The target is a glutaredoxin-related protein from Pseudomonadota.

Target sequence: MSKPVLFFANLCPDTAPFVAELARLEVDYESVEIMSSMANFKRFLTLRDQHPAFEQAKGNGYIGIPALLWADEQVVLDIHQLKDIFG

Starting nanobody, numbered sequentially along the chain: QVQLVESGGGLVQAGGSLRLSCAASGLYLLILLKGWFRQAPGKEREFVAAIDTDGIIDYADSVKGRFTISRDNSKNTQYLQMNSLKPEDTAVYYCAAVGIEIGTDRGMRMYWGQGTQVTVSS

Predicted complex (target, then binder):
């Protein structure tokens, strides 16, 4: 199975707690910092524009990170769901 | 509050040029990326061009070599120079910014302008 992919930005205040929870759960993931390259940004936007998990974030004006893409199609934005999936 | 205002759209013949401007206003905003998107009738909004804080630029394949993004940070303004325009470029063009409002709960946000119409006739 492909490795989960974490989309995040270093300056986003939600990143540190999300990463800490993934570390606590011993999840191995690919890191995609969306502000470090245009390729990373476009990769994230493609997911964001198509995946329904982002509808609430988009409606509230947020970009929708941190976001964990797992099992190639599942997106987790809520830190409290991580233990249910990986615990 | 953060506002993005586009200008420079209009009607132009194929092969012509237009220059779009986007002025940003609002206090306490750290802008991390600036860009342009467009939406033709009945289509999803598509990426056109972006420039990040380091000056790294990317373009959609459909506009490479014809469009140039630039910025003037002293005026909080970004520009899209559109040359060799084609009827397929007809769309509403939106200025966009990704940034953080400095102050409190600083979730990362995406801001959009109201759009400016570009119409390219044959």
């Amino acid at each position: 199975m492909s490795k989960p992919v974490l989309f995040f930005a270093n300056l986003c205040p939600d990143t540190a707690p999300f990463v800490a929870e993934l570390a606590r759960l011993e999840v191995d993931y690919e890191s995609v910092e969306i502000m470090s390259s245009m390729a990373n940004f476009k990769r994230f936007l493609t997911l964001r524009d198509q995946h329904p998990a982002f509808e609430q974030a988009k409606g509230n004006g947020y970009i929708g990170i941190p976001a964990l893409l797992w099992a190639d199609e599942q997106v987790v934005l809520d830190i409290h769901q991580l233990k249910d999936i990986f615990g | 509050q953060v506002q993005l205002v586009e200008s420079g759209g209009g009607l132009v013949q194929a092969g012509g040029s237009l220059r779009l401007s986007c002025a940003a206003s609002g206090l306490y905003l750290l802008i991390l990326l600036k860009g342009w998107f467009r939406q033709a009738p009945g289509k999803e909004r598509e990426f056109v061009a972006a420039i990040d804080t380091d000056g790294i630029i990317d373009y959609a394949d459909s506009v490479k070599g014809r469009f140039t993004i630039s910025r003037d940070n002293s005026k909080n303004t970004q520009y899209l120079q559109m040359n060799s325009l084609k009827p397929e470029d007809t769309a509403v063009y939106y200025c966009a910014a990704v940034g953080i409002e400095i102050g409190t709960d600083r979730g990362m946000r995406m801001y959009w302008g109201q759009g400016t119409q570009v119409t390219v006739s044959s």

All structures and binding effects here are computational predictions, and none comes from experiment.

What happens when the starting binder takes L33->Y in CDR1, with G107->V and R109->V in CDR3?

Computed binding goes down, and the starting design remains the current lead. Binder L33 originally sits against target M35, M38 and F41, while G107 grazes target P13 and Y62. Binder R109 lies along target G61 and Y62 and hydrogen-bonds to the N60 backbone. The mutant cannot be placed reliably, so its contacts are unknown. A larger, more polar ring may suit the hydrophobic patch less well than leucine, but any of the mutations could contribute.

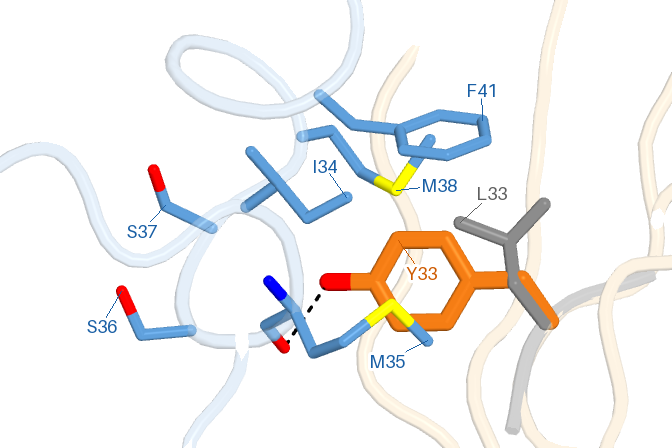
L33->Y near target M35, M38 and F41, with the old side chain gray, the new one orange and target residues blue. Each close-up shows one of several predicted models, with close polar atoms joined by dashes; a bond that most other predictions lack is treated as absent in the text.

How does the binder fare with L30->Y in CDR1, Y59->W in CDR2 and R109->L in CDR3?

Predicted affinity is about the same, and the mutations are not kept. Binder L30 and Y59 only brush target L11 and K42, respectively, and neither replacement makes a lasting contact. L109 keeps target Y62 but gives up G61 and the N60 hydrogen bond. Elsewhere, binder F47 replaces D52 against target M38, and binder M110 gains target I63. The arginine's hydrogen bond seems dispensable, perhaps because new packing offsets it.

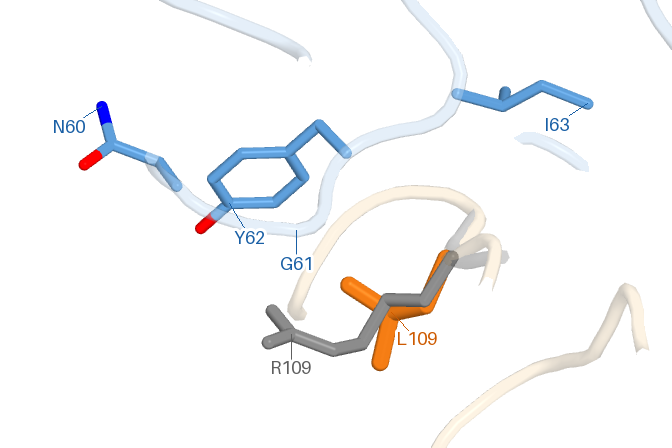
R109->L beside target N60, G61 and Y62.

What follows from I56->T in CDR2, together with V98->H and R109->L in CDR3?

This design is a poorer predicted binder than the current lead and is dropped. Binder I56 is only marginally in contact with target M38, but V98 nestles among target M35, F41 and I63. No dependable complex emerges for the mutant. Since R109->L has already appeared without a net penalty, a polar histidine in that hydrophobic cluster is a reasonable suspect.

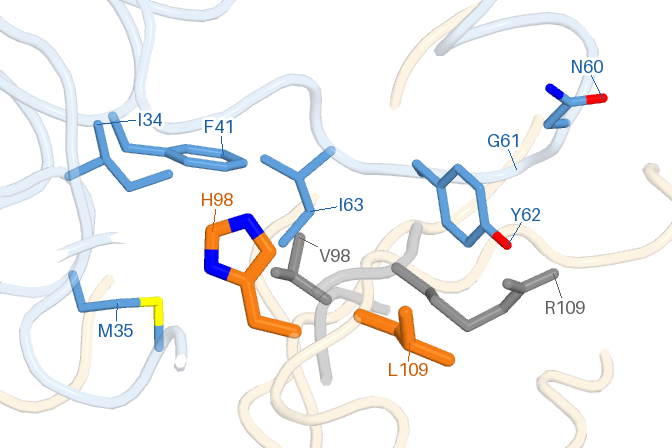
V98->H and R109->L, with target M35, F41, Y62 and I63.

Does placing tryptophans in CDR2 and CDR3, through D58->W and I100->W, help or hurt?

It is expected to hurt, so the current lead stands. Binder D58 touches target M38 and forms a salt bridge with target K42, while binder I100 rests on target L11. Tryptophan removes the charge at 58 and adds bulk at both sites. Crowding is plausible, though there is no trustworthy mutant structure to confirm it.

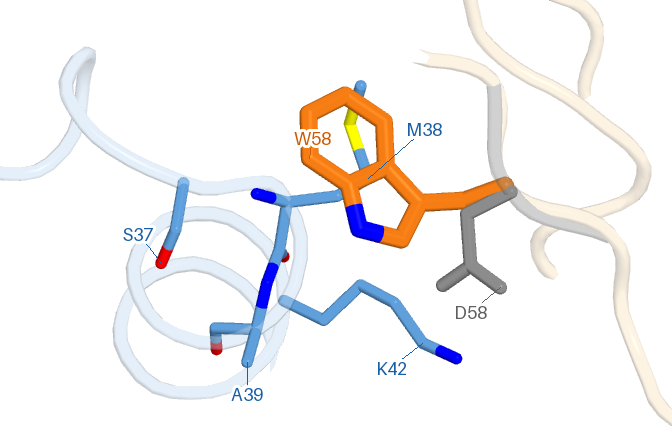
D58->W laid onto the earlier design's pose, near target M38 and K42.

What about D58->E in CDR2, paired with M110->N in CDR3?

By the model, this design is less likely to bind, and it is set aside. Glutamate keeps the charge that pairs with target K42 but holds it farther out. Binder M110 makes a backbone-to-backbone hydrogen bond with target G61, which asparagine could in principle preserve. Its polar side chain may be less welcome near target L45 and I63, but the mutant's placement is too uncertain to tell.

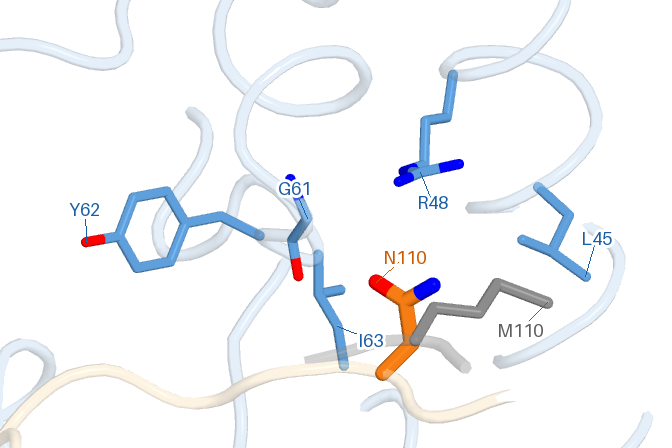
M110->N among target L45, R48, G61 and I63.

How does L33->Y perform alongside the CDR3 mutations G107->L and M110->Q?

Predicted affinity falls, and nothing is carried forward. The design alters the leucine facing target M35, M38 and F41, puts a side chain on the glycine near target P13, and makes binder position 110 more polar. With no credible binding arrangement to inspect, poorer packing cannot be separated from a change in loop shape.

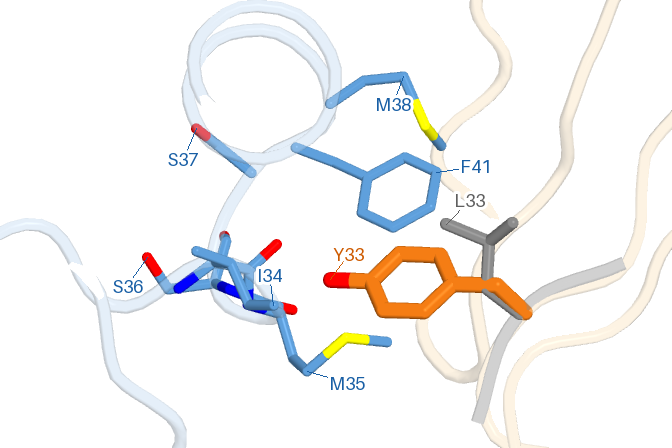
L33->Y overlaid on the earlier design's pose, beside target M35, M38 and F41.

What is the effect of I51->W in CDR2 with V98->M in CDR3?

Computed binding drops, leaving the current lead in place. Binder I51 scarcely reaches target M38, whereas V98 meets target M35, F41 and I63. The new contacts are unresolved. Methionine is hydrophobic but longer than valine, so shape may matter at 98, although a bulky tryptophan at 51 could also disturb the nanobody itself.

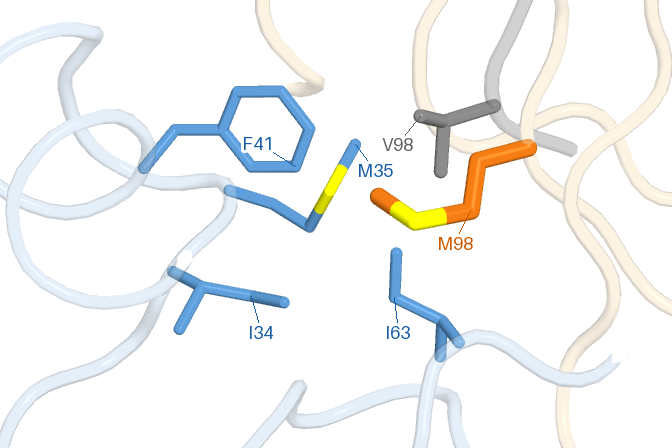
V98->M facing target M35, F41 and I63.

Where does the combination of L33->Y, G107->V and R109->L leave the binder?

It is a poorer predicted binder and is not kept. This repeats the first design with leucine instead of valine at 109, and again the model finds no convincing complex. Leucine there can rest on target Y62, as seen earlier, so suspicion shifts toward the tyrosine at 33 or the loss of the flexible glycine at 107.

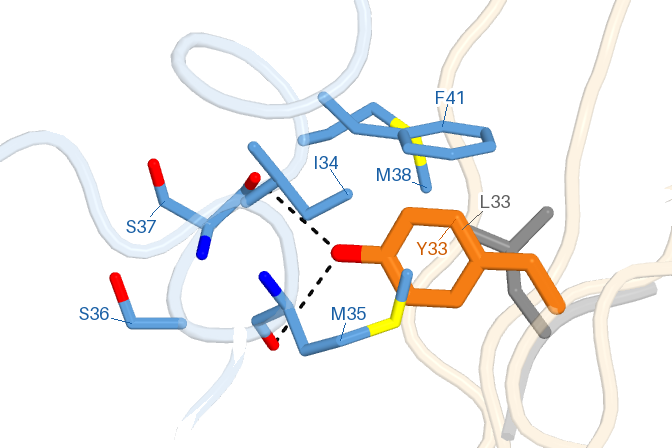
L33->Y and the target stretch from I34 to M38, with F41.

What comes of T53->S in CDR2 and R106->G in CDR3?

Predicted affinity rises, and this design becomes the current lead. Binder position 53 makes no stable target contact before or after. R106 skims target P13, and G106 is just as lightly engaged with target L11 and P13. The gains appear nearby: binder R109 adds a hydrogen bond to target Y62, and binder M110 settles against target I63. Glycine may let CDR3 seat more comfortably, though its effect is not isolated from that of S53.

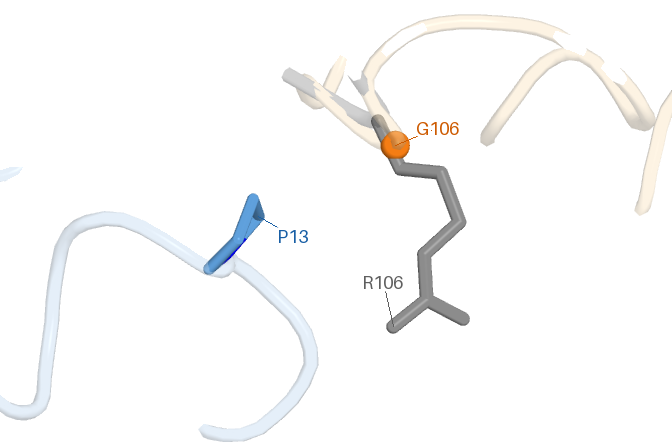
R106->G next to target P13.

Building on this lead, what do Y59->L in CDR2 and V98->L in CDR3 do?

Computed binding goes down sharply, and both are discarded. Binder Y59 has no persistent target contact in the current lead, while V98 fits against target F41 and I63. The mutant has no well-defined position on the target. Histidine, methionine and leucine at 98 have now all appeared in poorer designs, suggesting little room beyond valine, although each comes with other mutations.

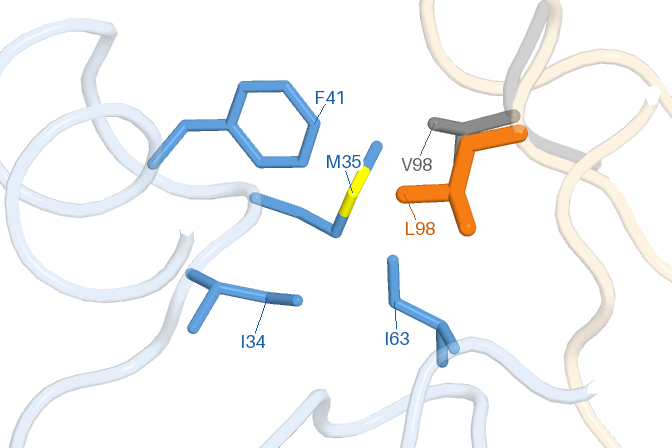
V98->L near target M35, F41 and I63.

How does the model respond to L32->I in CDR1 and M110->W in CDR3?

It finds the design far less likely to bind, so the current lead holds. Binder L32 contacts target L11 and M35. Binder M110 lies against target L45 and I63 while its backbone bonds to target G61. The replacements cannot be located with confidence, but a rigid indole might displace that backbone, and isoleucine's earlier branch might spoil the fit at 32.

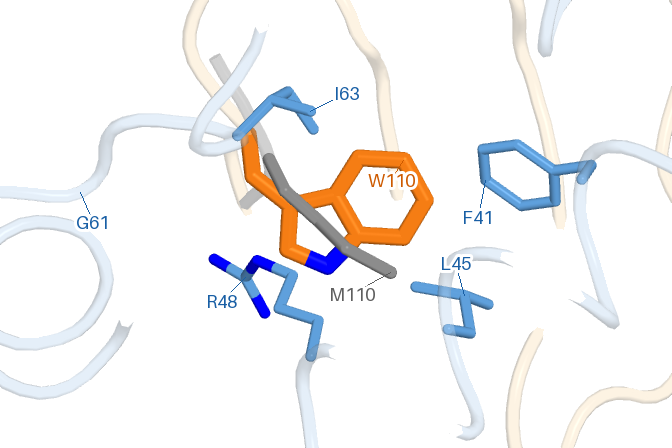
M110->W with target F41, L45, R48, G61 and I63.

What if L32->K in CDR1 accompanies the CDR3 reversion G106->R?

Predicted affinity falls steeply, and neither mutation stays. Lysine brings a charge to where leucine meets the nonpolar target L11 and M35, and arginine undoes part of the earlier change near target P13. No reliable complex is obtained. Because the starting design docks with R106 present, the lysine seems the likelier reason for that.

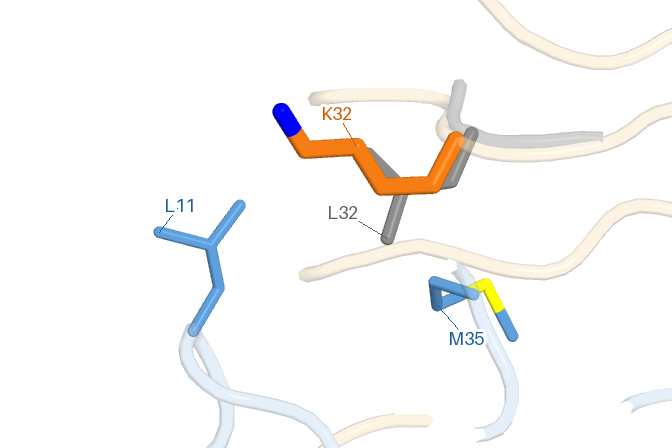
L32->K beside target L11 and M35.

What results from L30->R in CDR1, combined with R109->Y and M110->L in CDR3?

Computed binding goes up, and all three enter the current lead. Binder position 30 stays out of regular contact. Y109 loses arginine's hydrogen bonds to target N60 and Y62 but still lies along G61 and Y62. L110 preserves the backbone bond to target G61 and the contact with I63, exchanging target L45 for R48. Binder F47 takes over from D52 at target M38, and binder D58 loses its salt bridge to target K42. Better-fitting CDR3 side chains may outweigh the lost polar bonds, but no single mutation can claim the gain.

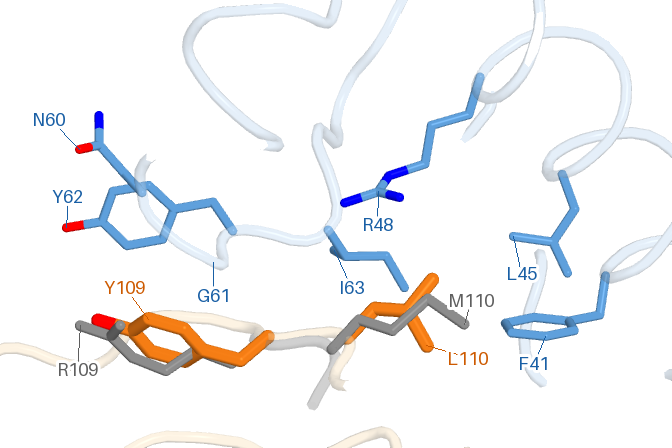
M110->L and R109->Y, with target R48, G61, Y62 and I63.

How do D58->L in CDR2 and Y109->F in CDR3 affect this lead?

They make it a much poorer predicted binder and are not retained. L58 still touches target M38, and F109 still meets target G61 and Y62. The visible loss is elsewhere, in a salt bridge between binder framework R45 and target D49. Both mutations remove polar groups that may be useful in partly exposed positions, but the local contacts do not explain so large a drop.

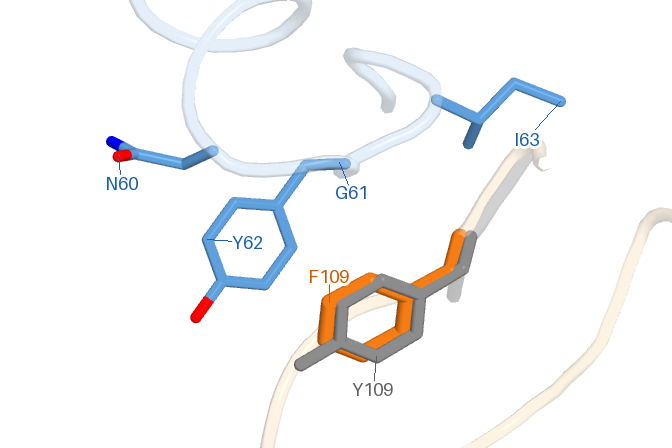
Y109->F along target N60, G61, Y62 and I63.

What happens with K34->L in CDR1, plus E101->A and I102->L in CDR3?

Computed binding is essentially unchanged, and the current lead is kept. None of these binder positions engages the target consistently, before or after. The salt bridge from binder R45 to target D49 disappears here too, which suggests that its loss alone does not account for the previous design's decline.

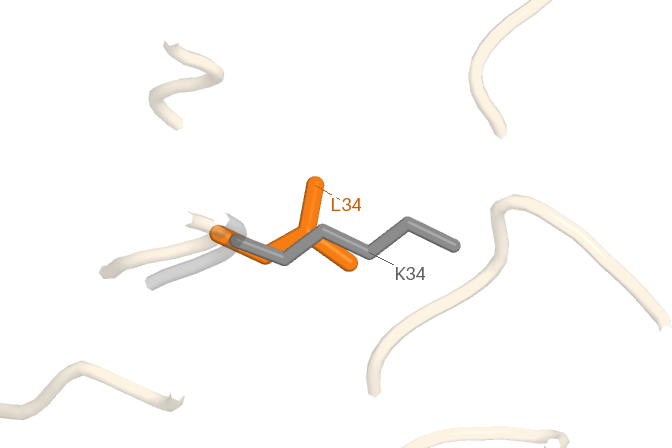
K34->L, with no target residue close enough to be drawn.

What does exchanging two CDR1 leucines for their isomer, L32->I and L33->I, do?

The exchange is expected to hurt considerably and is not adopted. Binder L32 rests against target L11, whereas I32 only grazes L11 and M35. Binder position 33 keeps target F41 but shifts from M38 to M35. Binder F47 also loses target M38, and the bridge to target D49 breaks. Binder D58 regains target K42 and binder M108 reaches target L11, evidently without compensating. Since hydrophobicity hardly changes, side-chain shape probably matters at one or both sites.

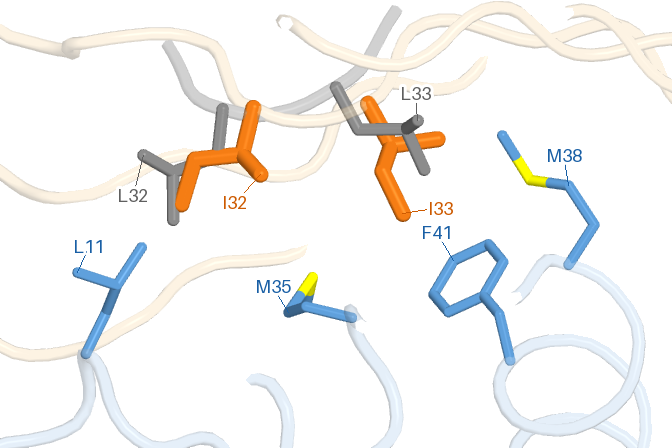
L33->I and L32->I, with target L11, M35, M38 and F41.

What happens when CDR3 receives G106->V, Y109->T and L110->W at once?

By the model, the design is much less likely to bind, and the current lead stays as it is. In that lead, binder G106 just reaches target P13, binder Y109 lies along target G61 and Y62, and binder L110 meets target R48 and I63 while its backbone bonds to G61. The mutant's placement is too uncertain to show new contacts. Valine may stiffen the loop, threonine offers less surface than a ring, and tryptophan may be too bulky at 110. Both designs carrying W110 drop steeply, though neither isolates its effect.

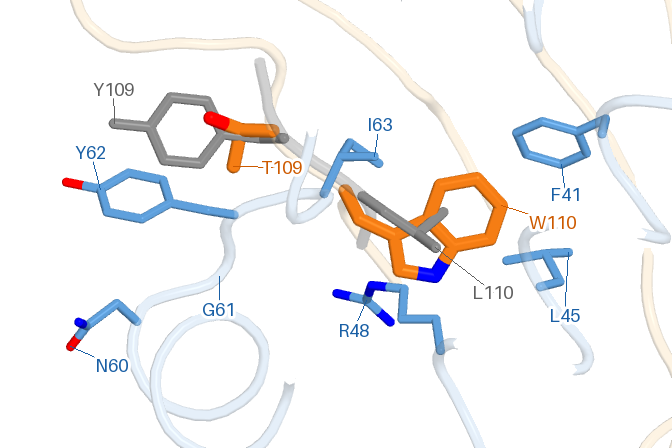
L110->W and Y109->T, with target L45, R48, G61, Y62 and I63.

How does the current lead take L33->Y in CDR1 together with D58->N in CDR2?

Predicted affinity declines, so the pair is left behind. Y33 keeps leucine's contacts with target M38 and F41 and adds M35. N58 touches target M38 as aspartate does, but binder A50 loses its contact with that methionine. The ring can evidently be accommodated, perhaps at the expense of the fit around it.

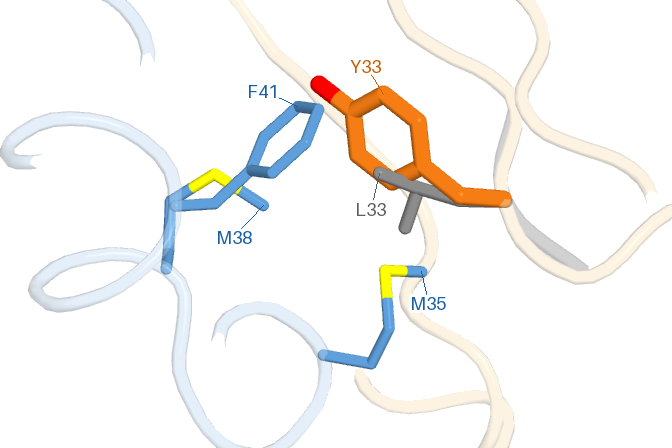
L33->Y against target M35, M38 and F41.

What if D58->N is paired with D105->S in CDR3?

This is a better predicted binder, and it becomes the current lead. N58 maintains the contact with target M38, and binder position 105 has no lasting target contact in either form, so the contacts do not explain the gain. Removing two negative charges while keeping polar side chains may help. The result also points to L33->Y as the likely liability in the preceding design.

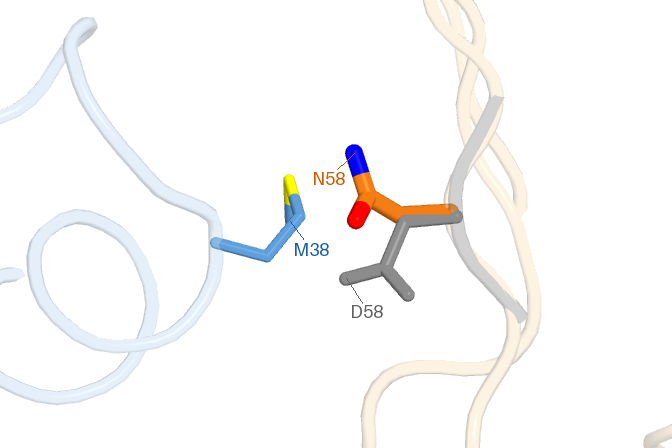
D58->N beside target M38.

That design is the best overall, carrying T53->S, R106->G, L30->R, R109->Y, M110->L, D58->N and D105->S. Its computed binding is far better than the starting nanobody's, although the model is only moderately confident of the interface.

Final sequence: QVQLVESGGGLVQAGGSLRLSCAASGLYLRILLKGWFRQAPGKEREFVAAIDSDGIINYADSVKGRFTISRDNSKNTQYLQMNSLKPEDTAVYYCAAVGIEIGTSGGMYLYWGQGTQVTVSS

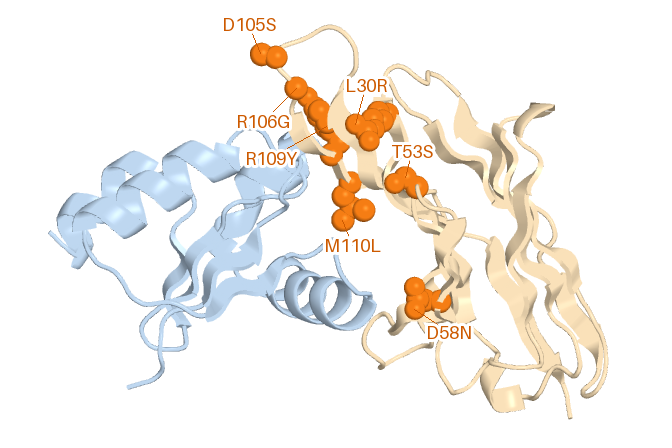
The whole final complex, with the target pale blue, the binder pale orange and side chains that differ from the start as orange spheres.

The predictions favor a binder that covers the target's hydrophobic surface with closely fitting side chains. Binder L32 and I100 cover target L11, binder L33 meets target M38 and F41, and a compact V98 sits among target M35, F41 and I63. Binder M108, never mutated here, reaches target A9, C12, M35, I63 and I65. The framework aromatics F37, F47 and W112, also unvaried, lie against the target's helical residues M38, F41, K42 and L45.

In CDR3, the backbones of M108 and L110 hydrogen-bond to target I63 and G61, respectively. The favored setting for those bonds has glycines at 106 and 107, tyrosine at 109 and leucine at 110. At binder position 58, a small polar residue appears suitable, with no need for a salt bridge. Binder E44 and R45 add polar contacts to target Q50 and D49.

The predictions argue against larger residues at 98, tyrosine or isoleucine at 33, lysine or isoleucine at 32, valine or leucine at 107, and tryptophan or polar amides at 110. They also disfavor stripping the polar groups from 58 and 109 together. Because every design changes several residues, these preferences are inferences, but they suggest that fitting this surface matters more than adding bulk or hydrophobicity.